Student: The target is the dynein light chain of Fonticula alba. The site mixes acidic side chains with exposed nonpolar ones along a helix and its neighboring strands and loops. How can a nanobody cover the greasy patches while satisfying the charges?

The target sequence is: MSYTSQQPPTVHVKNADMSDEFRAAACEVAIEAITSFKLEREIAAHIKKTFDQRYGKTWHCIVGKSFGSYVSHDSRHFIFMQIDRQNILLFKSG

The starting nanobody is: DVQLQASGGGSVQAGGSLRLSCVASQNISRIYFVGWYRQVPGSQRERVALIIGDIATYAGSVEGRFTISRDNAKNSIYLQMNNLKPEDSAVYYCRAFRDSAYWGQGTQVTVSS

Tutor: The structures and outcomes here are all computed, with no experimental confirmation. Numbering runs sequentially along each chain, without an antibody scheme. Every substitution is in the binder, and each round is compared with the best design so far.

Student: Binder Phe33 rests against target Glu28 and Ile31, while Leu50 grazes that glutamate. How would Phe33Trp/Leu50Tyr change the interaction?

Tutor: It is predicted to weaken it greatly. No reliable pose emerges. Two larger side chains may crowd the helix, though their effects cannot be separated.

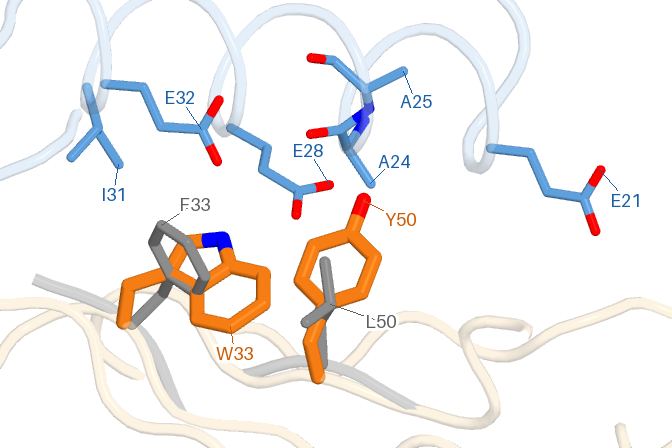
Phe33Trp/Leu50Tyr overlaid on the earlier pose, with old side chains gray, new ones orange, and target residues, including Glu28 and Ile31, blue. The close-ups each come from a single predicted structure, whose polar contacts are dashed; some don't hold up in repeat predictions, and the text doesn't count them.

Student: Ile55, in CDR2, has no steady target contact. Can Ile55Trp be regarded as beneficial?

Tutor: Yes, predicted binding improves, and it is carried forward. Trp55 lies against target Asp20, Arg23 and Ala24, and binder Arg47 gains a salt bridge to target Glu21. The broad indole probably covers surface that isoleucine cannot reach.

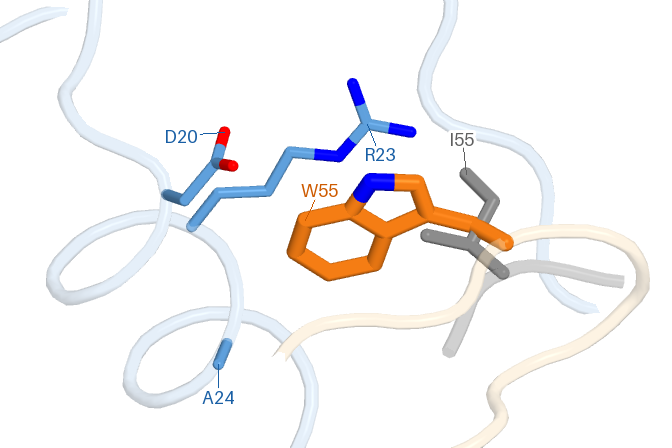
Ile55Trp beside target Asp20, Arg23 and Ala24.

Student: Binder Ile31 brushes target Pro9, and Phe97 in CDR3 covers target Ile31, Glu32 and Thr35. Is Ile31Asn/Phe97Asp a gain, a loss or neutral?

Tutor: A large predicted loss, with no dependable pose. A plausible cause is trading a nonpolar ring for a negative charge beside target Glu32, but Asn31 may contribute.

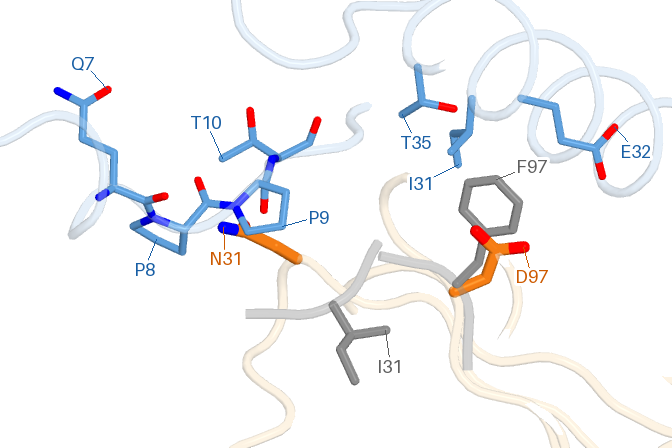
Ile31Asn/Phe97Asp overlaid on the earlier pose, near target Pro9, Ile31, Glu32 and Thr35.

Student: Binder Phe33 meets target Glu28 and Ile31, and Ile52 in CDR2 meets target Val11 and Cys27. What would Phe33Gln/Ile52Met do?

Tutor: It would sharply weaken modelled binding. The binder cannot be placed confidently. Flexible glutamine and methionine may fit this patch less snugly than a ring and a branched chain.

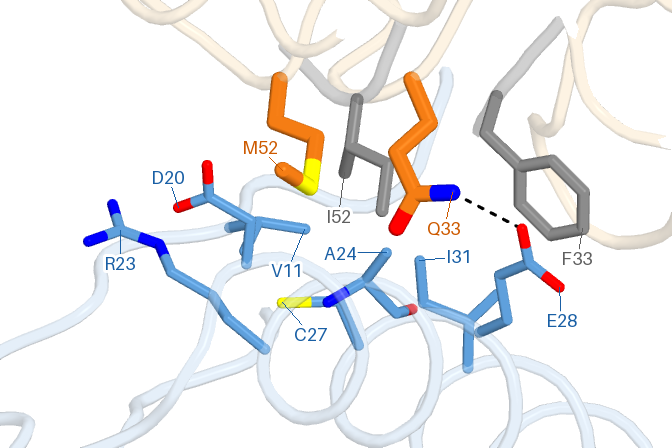
Phe33Gln/Ile52Met with target Val11, Cys27, Glu28 and Ile31.

Student: In CDR1, Ser29 grazes target Pro8, while Tyr32 sits among target Pro9, Ile31, Thr35 and Ile83 and hydrogen-bonds to Asp84. Does Ser29Thr/Tyr32Glu help?

Tutor: No, it is predicted to be highly detrimental, leaving no trustworthy pose. Glutamate likely suits neither the nonpolar surroundings nor the nearby aspartate.

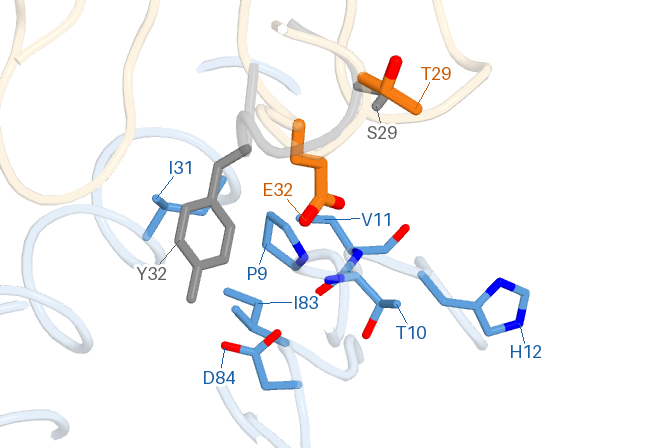
Ser29Thr/Tyr32Glu overlaid on the earlier pose, near target Pro9, Ile31, Ile83 and Asp84.

Student: Tyr32Phe/Thr57Ser removes the hydroxyl that bonds to target Asp84 and trims a CDR2 residue skimming target Asp20 and Ala24. Gain, loss or neutral?

Tutor: A predicted loss. Phe32 keeps most of the packing but loses Asp84, while Ser57 hydrogen-bonds to the backbone of Asp20. The missing tyrosine bond may be responsible, although other contacts shift too.

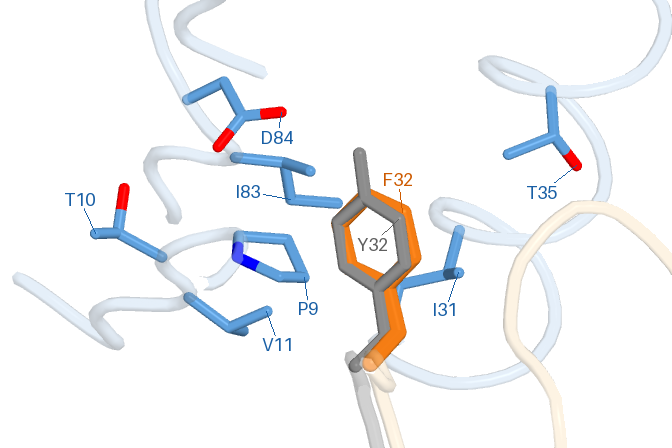
Tyr32Phe among target Pro9, Val11, Ile31, Ile83 and Asp84.

Student: Binder Ser29 has only a glancing contact with target Pro8. How would Ser29Asp affect the interaction?

Tutor: By the prediction, it likely wouldn't change it. Asp29 just reaches target Pro8 and Pro9, probably too peripheral to matter much. Serine stays.

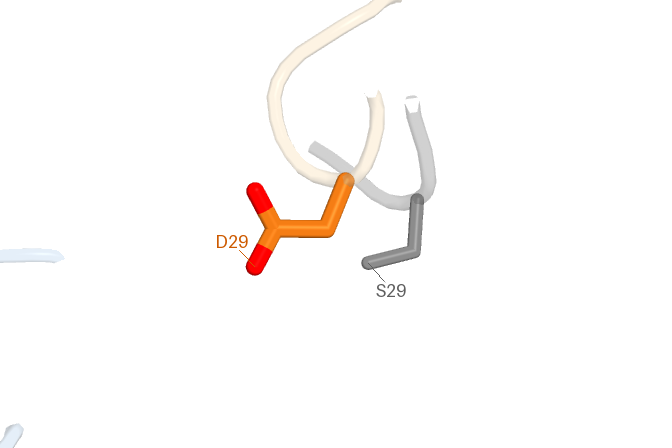
Ser29Asp, with no target residue close enough to draw.

Student: Binder Arg30 leans on target Gln6 and Pro9, and Phe33 on target Glu28 and Ile31. Is Arg30Tyr/Phe33Leu beneficial?

Tutor: No, computed binding worsens. Tyr30 lies along target Gln6, Gln7 and Pro8, and Leu33 keeps the ring's partners. Leucine may fill the space less well, but the contacts do not settle the cause.

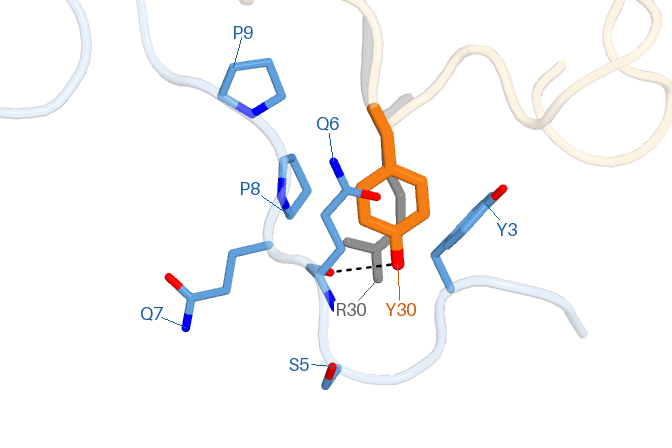
Arg30Tyr beside target Gln6, Gln7, Pro8 and Pro9.

Student: Binder Trp55 covers target Asp20, Arg23 and Ala24, a patch that Thr57 only skims. How would you label Trp55Gln/Thr57Tyr?

Tutor: Neutral in the prediction, so it is not kept. Gln55 has no steady contact, but Tyr57 takes over the patch. A ring from either position seems able to cover it.

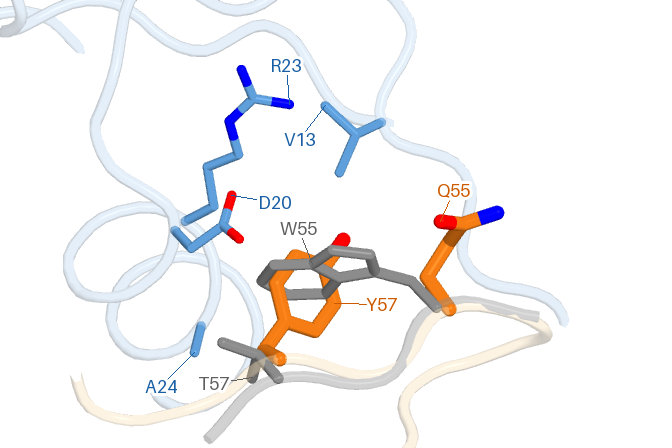
Trp55Gln/Thr57Tyr with target Val13, Asp20, Arg23 and Ala24.

Student: Binder Tyr32 reaches from target Pro9 to Asp84, next to Phe33 on target Glu28 and Ile31. How would Tyr32Gly/Phe33Tyr change things?

Tutor: It would greatly weaken predicted binding. Gly32 scarcely reaches target Pro9 and Ile31. Tyr33 adds hydrogen bonds to target Glu28 and Glu32, which apparently cannot make up for the missing ring next door.

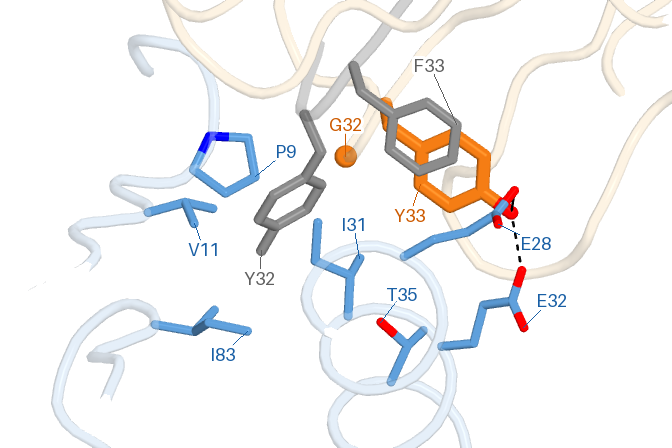
Tyr32Gly/Phe33Tyr with target Pro9, Glu28, Ile31 and Glu32.

Student: Binder Ser29 and Ile31 lightly touch target Pro8 and Pro9, respectively. Can Ser29Asp/Ile31Phe be considered helpful?

Tutor: Yes, it is computed to be beneficial and becomes the best design so far. Both residues remain at the fringe, so contacts don't explain it. Since Ser29Asp alone is neutral, Phe31 probably matters, by itself or together with Asp29.

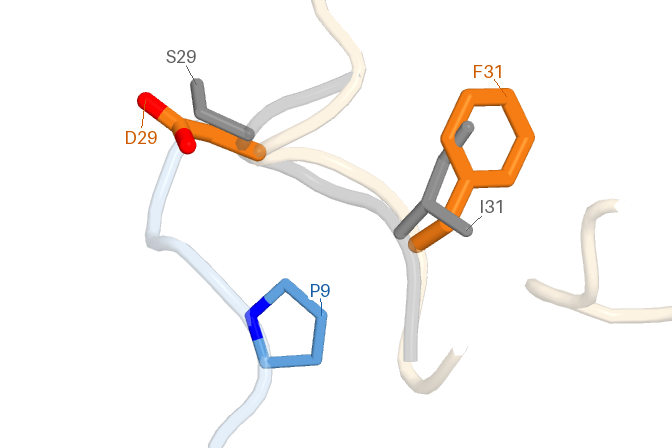
Ser29Asp/Ile31Phe near target Pro9.

Student: Binder Tyr32 now touches target Val11 alongside its earlier partners, and Asp99 in CDR3 grazes target Thr35. Is Tyr32Leu/Asp99Asn a gain, a loss or neutral?

Tutor: A large modelled loss. Leu32 retains only target Pro9 and Ile31, and Asn99 has no steady contact. Being nonpolar seems insufficient at position 32 without tyrosine's reach and hydroxyl.

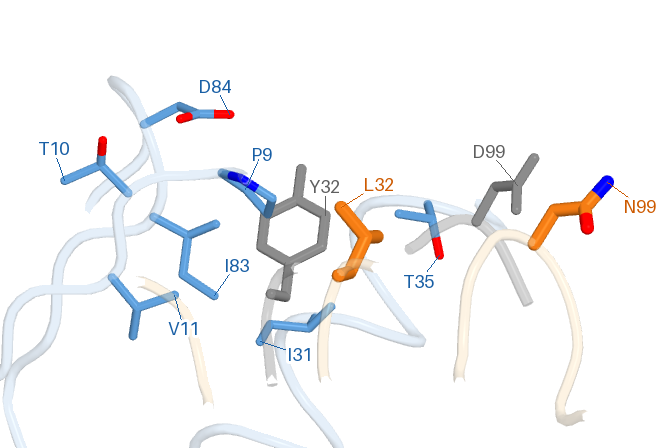
Tyr32Leu/Asp99Asn with target Pro9, Ile31, Thr35, Ile83 and Asp84.

Student: Gly53 in CDR2 just reaches target Val11, as Asp99 does target Thr35. What would Gly53Asn/Asp99Asn do to the interaction?

Tutor: It is expected to weaken it. Asn53 presses against Val11 and hydrogen-bonds to its backbone, and Asn99 still grazes Thr35, but binder Trp55 loses target Asp20. Replacing glycine may strain the loop, or Asn99 may carry the cost.

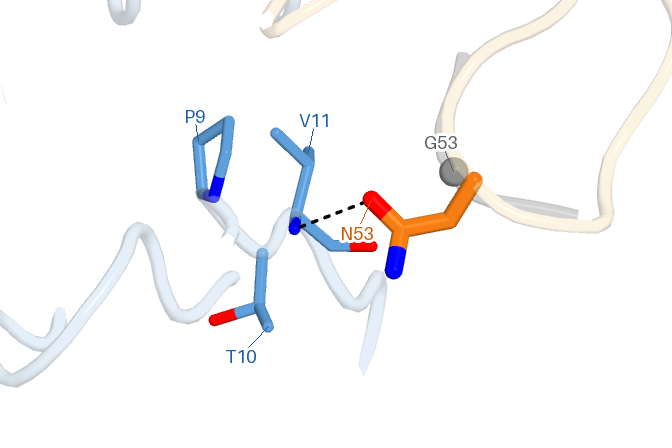
Gly53Asn beside target Pro9, Thr10 and Val11.

Student: Binder Trp55 lies on target Asp20, Arg23 and Ala24, and Phe97 on target Ile31, Glu32 and Thr35. Is Trp55Phe/Phe97Tyr an advantage?

Tutor: No, it is predicted to be inconsequential and is set aside. Phe55 shifts to target Val13, Arg23 and Cys27, while Tyr97 keeps its packing and hydrogen-bonds to Thr35. The effects may both be small, or may cancel.

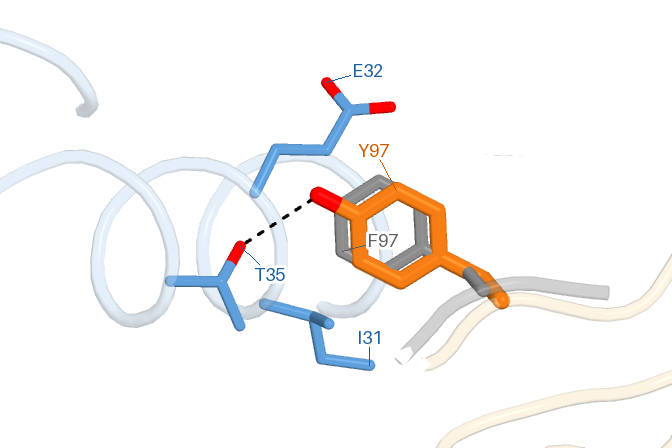
Phe97Tyr against target Ile31, Glu32 and Thr35.

Student: Binder Arg30 now only skims target Ser5, Gln6 and Pro9, while Phe97 covers target Ile31, Glu32 and Thr35. Which label fits Arg30His/Phe97Asp?

Tutor: A large loss in predicted binding. His30 hardly meets Pro9, and Asp97 keeps just a trace of contact with target Ile31. Both variants with Asp97 fare badly, which suggests lost packing and repulsion from Glu32.

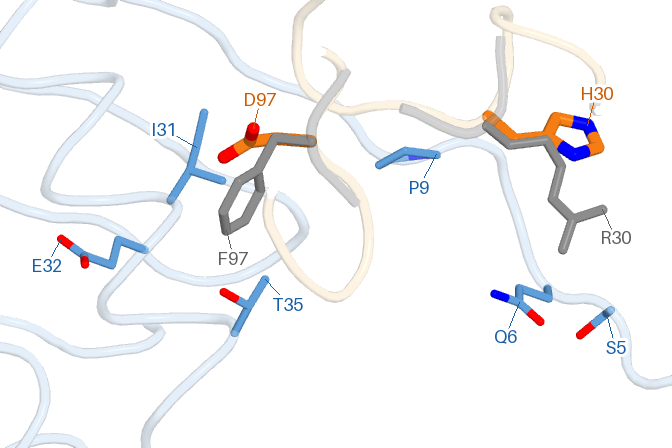
Arg30His/Phe97Asp with target Gln6, Pro9, Ile31, Glu32 and Thr35.

Student: In CDR3, Phe97 rests on that same stretch of helix, and Ala101 has no steady contact. How would Phe97Tyr/Ala101Ser alter the interaction?

Tutor: It would strengthen it in the prediction, and both are carried forward. Tyr97 keeps the ring's contacts and hydrogen-bonds to target Thr35, while Ser101 finds no steady partner. That bond may help, but it also appears in the neutral Trp55Phe/Phe97Tyr, so tyrosine cannot take sole credit.

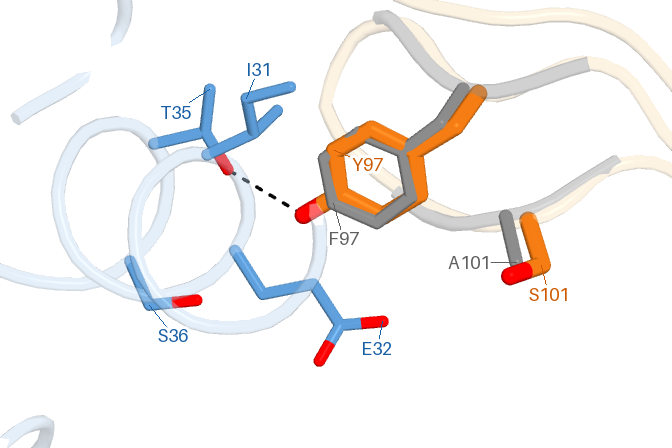
Phe97Tyr/Ala101Ser with target Ile31, Glu32, Thr35 and Ser36.

Student: Binder Asp29 brushes target Pro8 and Pro9, and Trp55 covers target Asp20, Arg23 and Ala24. Does Asp29Met/Trp55Asp benefit engagement?

Tutor: No, it is modelled as detrimental. Met29 stays marginal, and Asp55 makes no steady contact. The likely cost is uncovering the patch and bringing a like charge toward Asp20.

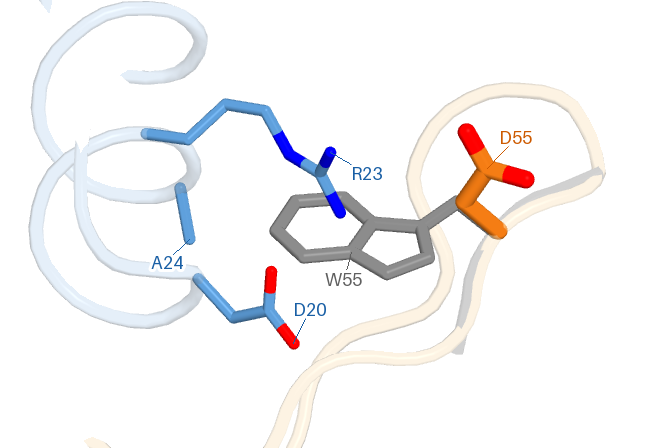
Trp55Asp near target Asp20, Arg23 and Ala24.

Student: Ser100 in CDR3 has no consistent contact with the target. Is Ser100Lys a gain, a loss or neutral?

Tutor: Neutral, as computed, and serine stays. Lys100 finds no steady partner either, so its charge is presumably too far from the target's acids to help.

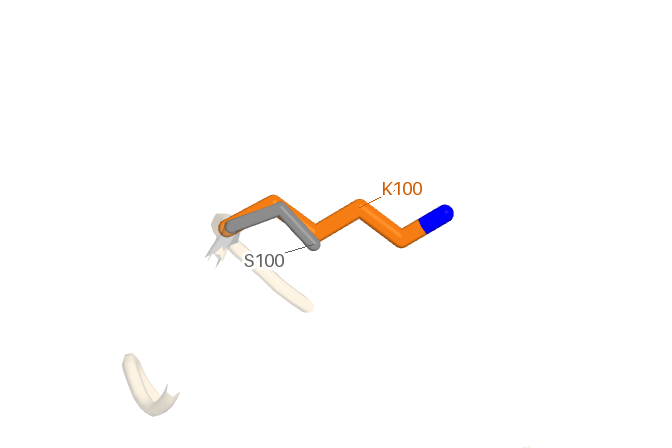
Ser100Lys, with no target residue near enough to show.

Student: Neither Ile28 in CDR1 nor Tyr58 in CDR2 touches the target steadily. How would Ile28Leu/Tyr58Thr change the interaction?

Tutor: It is predicted to strengthen it, and both are kept. Leu28 still lacks a contact, and Thr58 grazes target Glu21. Binder Leu50 now settles against target Ala24 and Glu28, and the backbone of binder Gly60 hydrogen-bonds to Glu21. The benefit may be indirect, through better seating of CDR2.

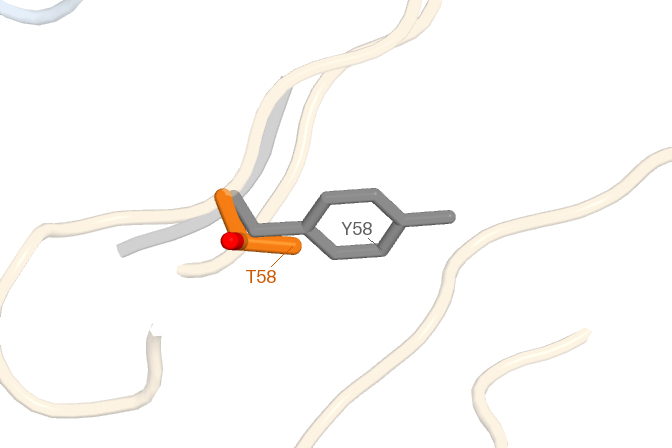
Tyr58Thr, with no target residue close enough to appear.

Student: Which design comes out best overall?

Tutor: The one carrying Ile28Leu/Ser29Asp/Ile31Phe/Ile55Trp/Tyr58Thr/Phe97Tyr/Ala101Ser. Its predicted binding is far better than the starting design's, and its interface is modelled with confidence.

Its sequence is: DVQLQASGGGSVQAGGSLRLSCVASQNLDRFYFVGWYRQVPGSQRERVALIIGDWATTAGSVEGRFTISRDNAKNSIYLQMNNLKPEDSAVYYCRAYRDSSYWGQGTQVTVSS

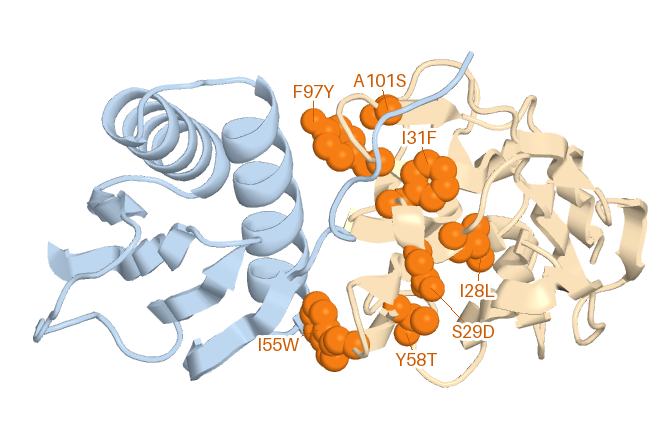
The whole final complex, with the target pale blue, the binder pale orange, and side chains that differ from the start as orange spheres.

Student: What does this target want from a binder?

Tutor: The predictions favor aromatic rings over its nonpolar patches, with polar partners for the acids. Binder Tyr32 combines broad packing with a hydrogen bond to target Asp84. Phe33 and a tyrosine or phenylalanine at 97 flank target Ile31. The patch around target Arg23 suits another ring, such as Trp55, while aliphatic Leu50 and Ile52 cover the neighboring surface.

Binder Arg47 pairs with target Glu21 and Glu28, Arg95 pairs with target Glu28 and Glu32, and Tyr37 hydrogen-bonds to Glu28. These binder residues are never substituted, so their importance is inferred from contacts alone.

Most substitutions come in pairs, which makes individual blame uncertain. Still, the predictions favor keeping Tyr32, Phe33 and Gly53, avoiding acidic side chains at binder positions 32, 55 and 97, and never giving up a well-seated ring just to gain a hydrogen bond.